User: An aspartate in a helix of this target, a VWFA domain-containing protein from Agaricomycetes, sits against the CDR2 loop of a nanobody.

Target: MDLIRRITGTPKSSSHGDGLPDYNTEQALQVLRDYDIVFLVDDSGSMYGSRWAEAGRALAGVTRTAAQYDSNGVDIYFLNSPTHGLSMTSEADVMKLFQSIEPYGPTPTGDRLDRLMGMYLTYMEGARTQNMAPPKPINFIVITDGVATDDVTSVIVNAANRLERNNALLSQLGIQFFQIGNDSAATKSLKQLDNELTEKYKIRDIVDTTPYKKKPLTEKAIIKVLLGGINRRVDKQGGGAVLQK

Starting nanobody: EVQLVESGGGVVQPGGSLRLSCAASGFTFSSRNMYWYRQAAGIERELIASILTSGLVEYVDSVKGRFTISRDNSENTMYLQMNSLRAEDTGLYYCAASEAVKFFRNGGFTKLYWGQGTLVTVSS

Predicted complex (target, then binder):
Amino acid sequence: MDLIRRITGTPKSSSHGDGLPDYNTEQALQVLRDYDIVFLVDDSGSMYGSRWAEAGRALAGVTRTAAQYDSNGVDIYFLNSPTHGLSMTSEADVMKLFQSIEPYGPTPTGDRLDRLMGMYLTYMEGARTQNMAPPKPINFIVITDGVATDDVTSVIVNAANRLERNNALLSQLGIQFFQIGNDSAATKSLKQLDNELTEKYKIRDIVDTTPYKKKPLTEKAIIKVLLGGINRRVDKQGGGAVLQK
Amino acid sequence: EVQLVESGGGVVQPGGSLRLSCAASGFTFSSRNMYWYRQAAGIERELIASILTSGLVEYVDSVKGRFTISRDNSENTMYLQMNSLRAEDTGLYYCAASEAVKFFRNGGFTKLYWGQGTLVTVSS
């Protein structure tokens, strides 16, 4: 109950230009309905307390915004808990989901991301060879306060190679990492993921990172980075009229 | 019954242009992702362009900058403007449609509806 009350302290509705980049907010946000948004939330022990409340509020806010654009909602998974929410469209339901989970355990980011992406990539590979529809473009949004306890780099490299071998469009799959809290090792780890993967492993650029910026993670920050990443990748593929300034 | 009917194919010289159309009926056109595929002789059908429900478009590298996909939801029609045509663009061009459904909710399965195809031949 207390966590729900603290999480449901909803900020005021955003207006045009309120923290978003130079995009037309209405037109840019309509793109959200074309993309699957899948959160992968760190529920390790260090997330207990204010970080958990911060994550819950941010995801509830993104859920509300996505629902305004007739999106099929957002999916929410956790690193340790098997509990999840599919096609969520309600702020209150997101808050209830977070209330139902008590953060504990390690940070198995690589394993959990690999399982979710593996299901998607296996379908994509089969669909291409069987003349089935390509799946909706998807963005995995990883919210974490610490360094992964397993190998995330190999998982991302494998996914990028599978996308390349199947001639997937660059926007087919993206991964966005957001840091909660101020752990300096986590900040360094995320910067390395952003800066090193494409050149070191000669892979397509599918990762964006947002390390700690001395303020809480917000709905607006997540949407800004998501839309910016989509716009950058779509422009490389010759699209982007909807995202033009 | 769902129907997709392509038209506008024909014979054209290298460097020429063609405009393909796909007339759709039997479903709510504006709620579907739409695609162009092509099939050259002896090769499997390949996706070349997509236009999503928001109007967002994407192309494979081989056609980027030369082809333009568009849709007119009031006419239930999708188009492919093909410019600077090359011999390797020769093939049977299909339009296709799918529901815009979330992956994890549906277990991934999405039915694809196909047209009959329209032949494009690029030869001197």
């Amino acid at each position: 109950m207390d966590l729900i009350r603290r999480i449901t302290g909803t900020p005021k509705s955003s207006s045009h230009g309120d923290g978003l980049p130079d995009y037309n907010t209405e037109q840019a946000l309509q793109v959200l309905r074309d993309y699957d948004i899948v959160f992968l939330v760190d529920d390790s022990g260090s997330m207990y307390g204010s970080r958990w409340a911060e994550a819950g509020r941010a995801l509830a806010g993104v859920t509300r915004t996505a629902a305004q654009y007739d999106s099929n909602g957002v999916d929410i998974y956790f690193l340790n808990s098997p509990t999840h929410g599919l096609s969520m469209t309600s702020e209150a339901d997101v808050m209830k989901l977070f209330q139902s989970i008590e953060p504990y355990g390690p940070t198995p980011t690589g394993d959990r991301l690999d399982r979710l992406m593996g299901m998607y990539l296996t379908y994509m590979e089969g669909a291409r060879t069987q003349n089935m529809a390509p799946p909706k473009p998807i963005n995995f949004i990883v919210i974490t306060d610490g360094v992964a306890t397993d190998d995330v780099t190999s998982v991302i490299v494998n996914a990028a190679n599978r996308l390349e071998r199947n001639n997937a469009l660059l926007s087919q799959l993206g991964i966005q990492f957001f840091q909660i809290g101020n752990d300096s090792a986590a900040t360094k780890s995320l910067k390395q993921l952003d800066n090193e993967l494409t050149e070191k492993y000669k892979i397509r650029d599918i990762v964006d990172t947002t390390p700690y910026k001395k303020k809480p993670l917000t709905e607006k920050a997540i949407i800004k980075v998501l839309l910016g990443g989509i716009n950058r990748r779509v422009d490389k593929q010759g699209g982007g009229a909807v995202l033009q300034k | 019954e769902v129907q997709l009917v392509e038209s506008g194919g024909g014979v054209v010289q290298p460097g020429g242009s063609l405009r393909l159309s796909c007339a759709a009926s039997g479903f709510t056109f504006s709620s579907r992702n739409m695609y162009w595929y092509r099939q050259a002789a002896g090769i499997e059908r390949e996706l070349i362009a997509s236009i999503l429900t928001s109007g967002l478009v994407e192309y494979v590298d081989s056609v980027k900058g030369r082809f333009t996909i568009s849709r007119d939801n009031s006419e239930n029609t999708m188009y492919l403007q093909m410019n600077s045509l090359r011999a390797e663009d020769t093939g049977l061009y299909y339009c296709a449609a799918s529901e815009a459904v979330k992956f994890f909710r549906n277990g991934g399965f999405t039915k694809l509806y196909w047209g009959q195809g329209t032949l494009v031949t690029v030869s001197s």

How do they meet?

Reply: All structures and binding outcomes here come from computation, not measurement. With each chain numbered sequentially, that aspartate is target D34. Nearby, binder K102 pairs with target D36 and D75, while binder F103 and F104 rest on a hydrophobic patch around target M119.

User: The first step is V57A in CDR2, where valine rests against target G239. What happens?

Reply: The change is predicted to be helpful and enters the working design. Alanine only grazes the target, but binder E58 and Y59 gain hydrogen bonds to the backbone of target S171 and Q237, respectively. A smaller side chain may let the strand settle closer.

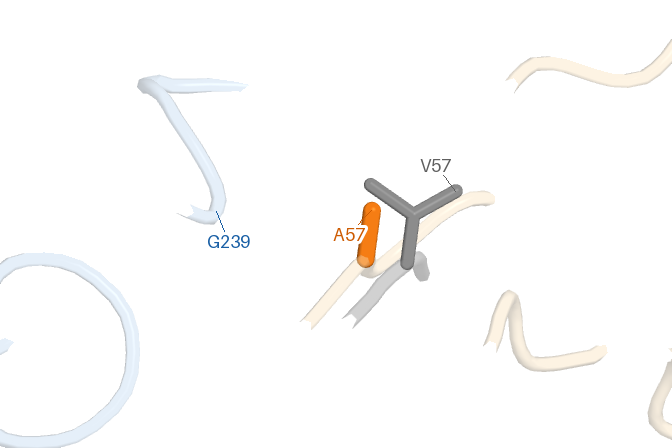
V57A beside target G239, with the old side chain gray, the new one orange and the target blue. These views use one predicted model apiece and draw its polar contacts as dashes; the description keeps to bonds found in a majority of the models.

User: What about G55W+A57L in CDR2? Glycine has no steady contact, and alanine skims target V234 and G239.

Reply: The calculation strongly disfavors the pair. Tryptophan reaches target Q27, L243 and Q244, and leucine meets target A241 and V242, but binder T53 and Y59 lose hydrogen bonds. Bulk at either position could displace the loop.

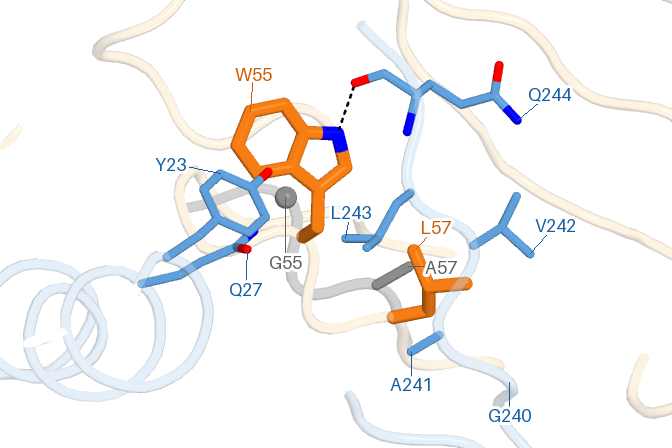
G55W+A57L with target Q27, A241, V242, L243 and Q244.

User: In CDR2, T53 hydrogen-bonds to target R33 and D34. How does T53N fare?

Reply: It is a poorer predicted binder. Asparagine hardly reaches target D34, so its amide probably cannot reproduce the geometry of threonine's hydroxyl.

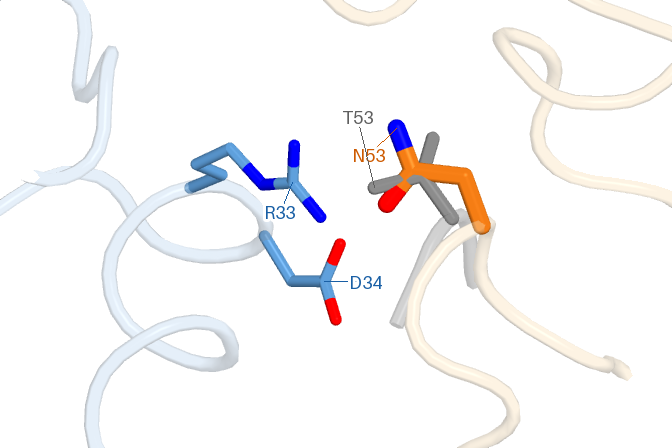
T53N with target R33 and D34.

User: And E58Y? This CDR2 glutamate hydrogen-bonds to target S171 and lies against target L169, V234 and Q237.

Reply: That is computed to be highly unfavorable. No reliable pose emerges, so the new contacts are unknown. A ring may be a poor substitute for a carboxylate that accepts hydrogen bonds.

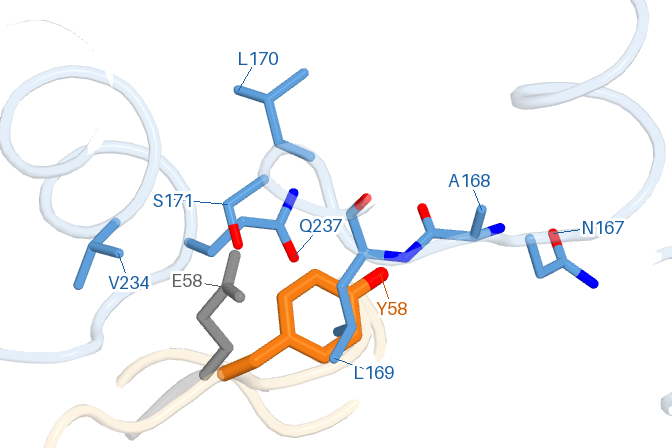
E58Y laid onto the earlier design's pose, near target L169, S171, V234 and Q237.

User: In CDR3, V101 brushes target D36, N72 and K136. What does V101N do?

Reply: It is predicted to be harmless, with no gain, so valine stays. Asparagine just grazes target K136, suggesting that neither side chain contributes much.

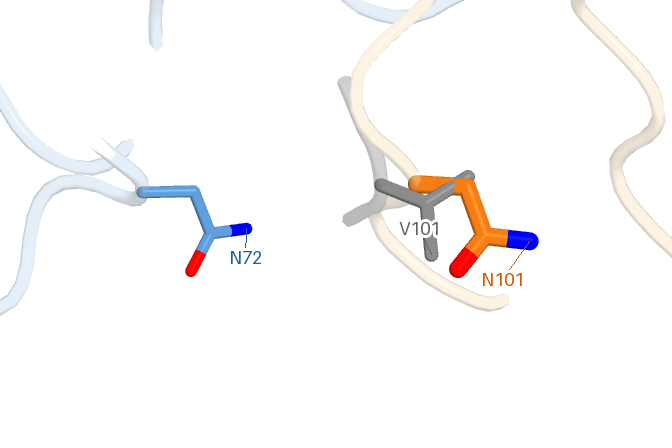
V101N beside target N72.

User: Next door, the backbone of A100 hydrogen-bonds to target N72. What about A100P?

Reply: The calculation strongly favors it, and it joins V57A in the working design. Proline trades that bond for packing against target K136, while binder T110 gains a backbone hydrogen bond with target A133. The rigid ring may hold CDR3 in a suitable shape.

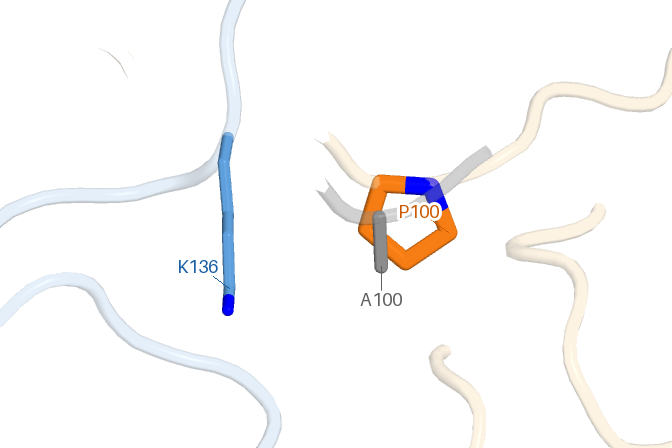
A100P beside target K136.

User: How about S54N+L56F in CDR2? Serine touches target V31 and hydrogen-bonds to target D34, while leucine nestles against target Y35, V234 and V242.

Reply: Together they are predicted to destabilize the complex greatly. Asparagine touches target D34 without hydrogen bonding, phenylalanine keeps only target V234, and binder T53 and Y59 lose hydrogen bonds. Either larger residue might spoil a close fit.

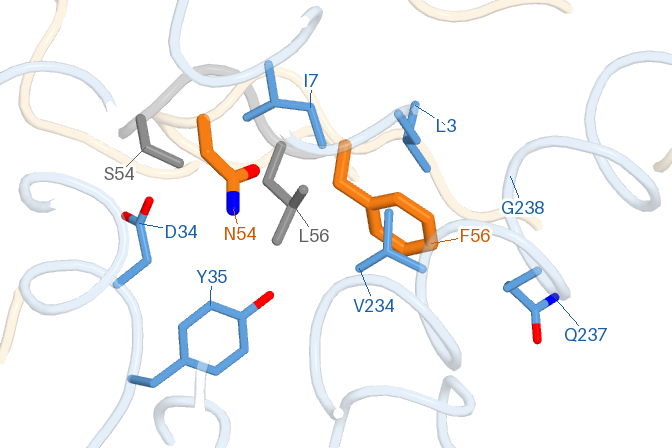
S54N+L56F with target D34, Y35 and V234.

User: In CDR1, N33 lightly touches target D34. What comes of N33K?

Reply: A much poorer predicted binder. Lysine forms no salt bridge with the aspartate and merely brushes target P137. Its charge may be left without a partner.

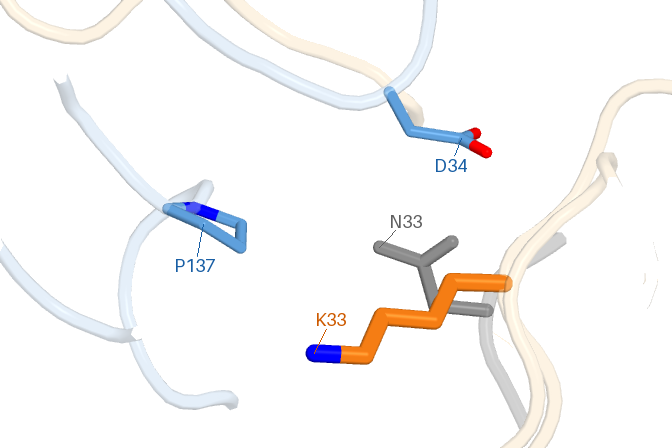
N33K with target D34 and P137.

User: And S54R, replacing the serine that hydrogen-bonds to target D34?

Reply: It is predicted to be very harmful. Arginine keeps the backbone bond, loses the side-chain bond and lies close to target R33. Charge repulsion probably compounds the loss of a small hydroxyl.

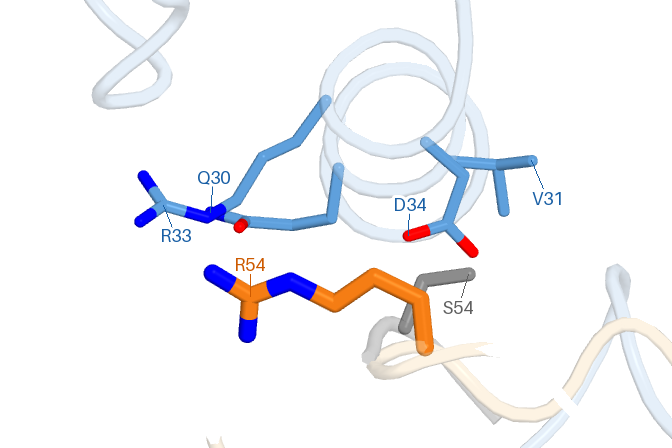
S54R with target Q30, V31, R33 and D34.

User: In CDR3, F109 leans on target M132. What does F109Y do?

Reply: It is computed to be neutral and is not kept. Tyrosine also touches target Y123, G126, A127 and Q130, so the contacts alone do not explain the lack of gain.

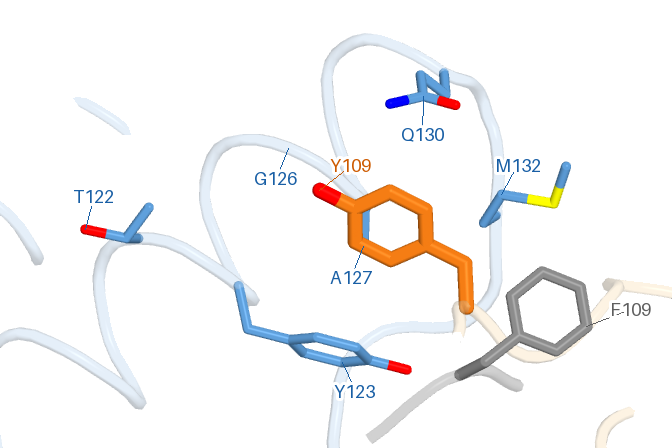
F109Y with target Y123, G126, A127, Q130 and M132.

User: What about L52F in CDR2, where leucine sits against target D34 and Y35?

Reply: This change is heavily disfavored by the calculation. The ring contacts target D34 and P137. Binder E58 gains a hydrogen bond to target Y35 but loses its bond to the target S171 backbone, and binder T53 loses its backbone bond to target D34. The ring may push its neighbors out of register.

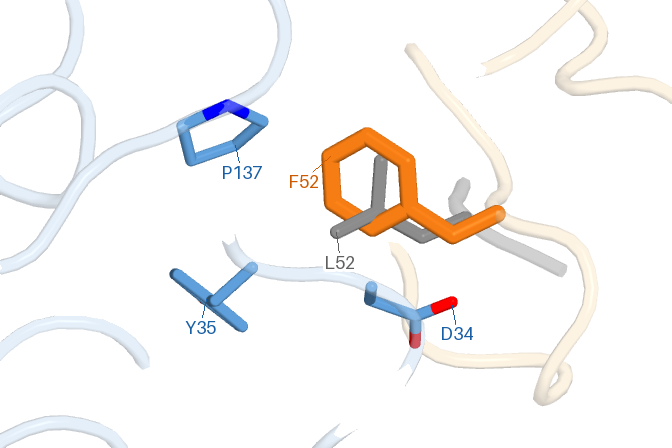
L52F with target D34, Y35 and P137.

User: Consider F104M+T110Y in CDR3. Phenylalanine lies among target V38, L116, M119, I138 and F140, while threonine touches target A133 and pairs with its backbone.

Reply: The combination is predicted to be harmless, but is not carried forward. Methionine only skims target Y123, tyrosine keeps the backbone pairing, and binder V101 gains a backbone bond with target K136. Gains elsewhere may offset the lost packing, though the two effects cannot be separated.

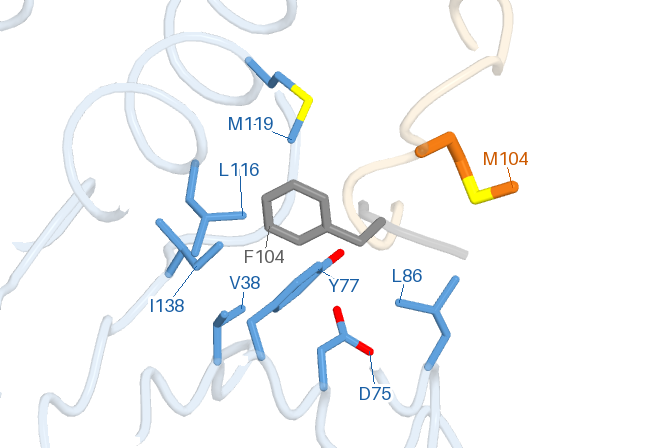
F104M with target V38, L116, M119 and I138.

User: And F109I, replacing the ring that rests on target M132?

Reply: Predicted binding is about the same, so phenylalanine stays. Isoleucine makes only faint contact with target Y123, and binder T110 loses its backbone bond to target A133. Position 109 appears tolerant.

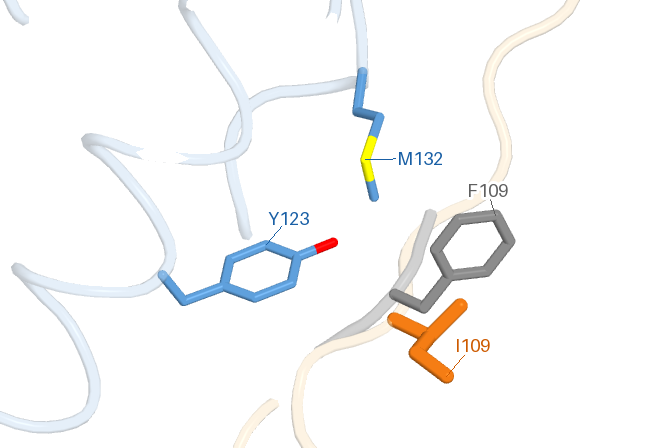
F109I with target Y123 and M132.

User: Early in CDR3, S98 just reaches target A133. How does S98R fare?

Reply: It is computed to be very unfavorable. Arginine hydrogen-bonds to the target P134 backbone and touches target P135, but binder L47, L56 and E58 lose contacts. Making room for it may shift the nanobody.

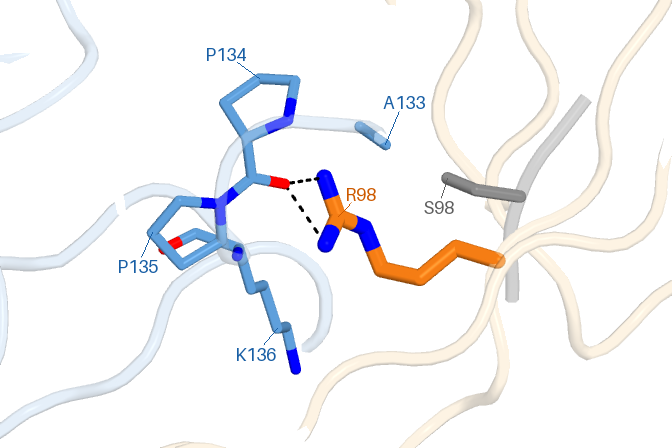
S98R with target A133, P134, P135 and K136.

User: What of Y35P+S98T? The CDR1 tyrosine rests on target P134, and the serine grazes target A133.

Reply: The pair is predicted to destabilize the complex. Threonine settles against target A133, but proline makes no steady contact and binder T110 loses its hold on target A133. Losing the ring or crowding CDR3 could be responsible.

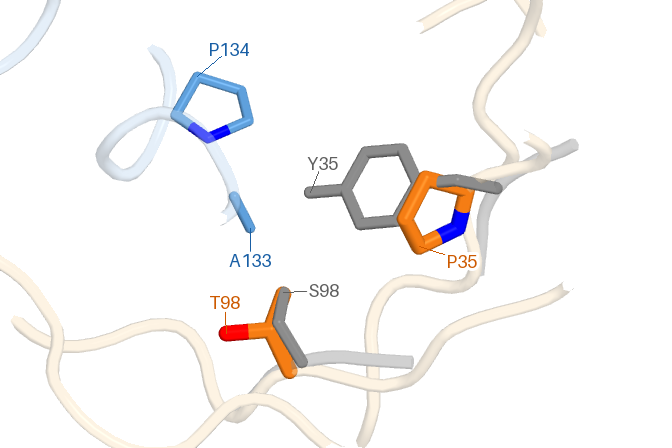
Y35P+S98T with target A133 and P134.

User: And T110I, where threonine touches target A133 and bonds to its backbone?

Reply: The calculation disfavors it. Isoleucine contacts target Y123, A133 and P135, and its backbone bonds to target Y123 instead. Lost backbone pairing may matter, although F109I loses it without cost, so the explanation is incomplete.

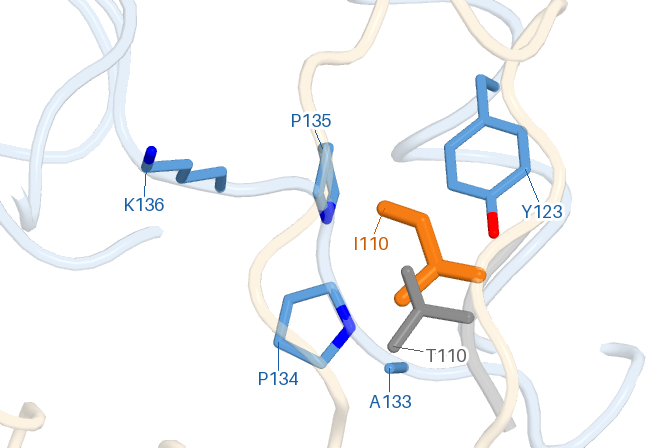
T110I with target Y123, A133 and P135.

User: What about N33F+S98A? Asparagine brushes target D34, and serine brushes target A133.

Reply: This step is computed to be favorable, and both changes enter the working design. Phenylalanine lies against target D34, K136 and P137, while alanine still only grazes target A133. The ring plausibly fills spare space, but neither change is tested alone.

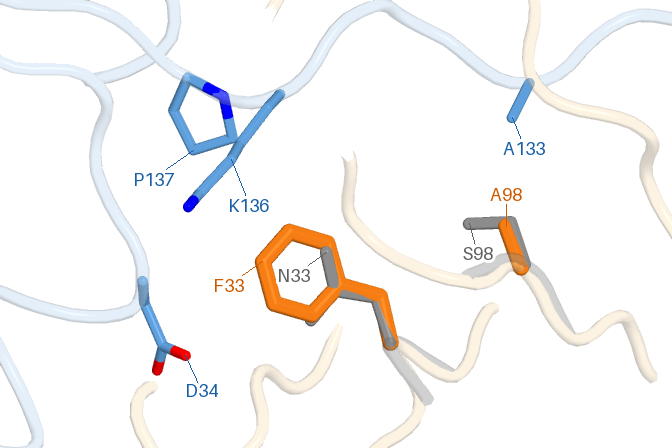
N33F+S98A with target D34, A133, K136 and P137.

User: Which design is best overall, and what does this target want?

Reply: The best carries N33F+V57A+S98A+A100P and is a far better predicted binder than the start, with a confidently modelled interface.

Its sequence: EVQLVESGGGVVQPGGSLRLSCAASGFTFSSRFMYWYRQAAGIERELIASILTSGLAEYVDSVKGRFTISRDNSENTMYLQMNSLRAEDTGLYYCAAAEPVKFFRNGGFTKLYWGQGTLVTVSS

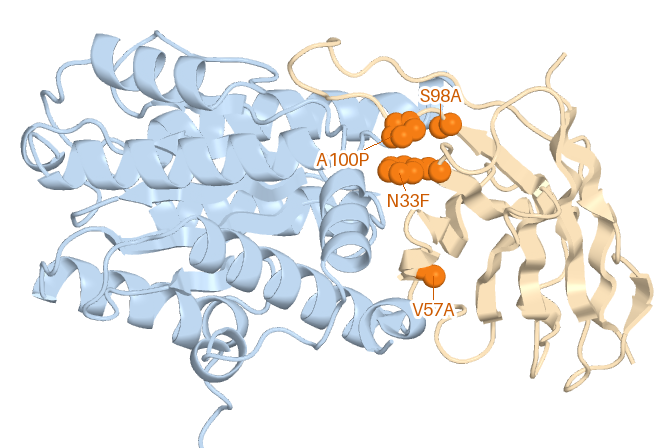
The whole final complex, with the target pale blue, the binder pale orange and side chains that differ from the start as orange spheres.

In the binder's CDR2, the predictions favor small hydroxyl side chains at 53 and 54 for target D34, glutamate at 58 for target S171, leucines at 52 and 56, and alanine at 57. In CDR3 they favor proline at 100 against target K136. They also favor phenylalanine at binder 33 together with alanine at 98.

The modelled interface retains binder Y35 on target P134, K102 between target D36 and D75, and F103 and F104 on the hydrophobic patch. However, K102 and F103 are never varied, and F104M is tolerated alongside T110Y. Binder positions 101 and 109 allow some freedom.

The predictions argue against lysine at binder 33, arginine at 54 or 98, isoleucine at 110, and extra bulk in CDR2, where new contacts tend to come at the expense of existing hydrogen bonds.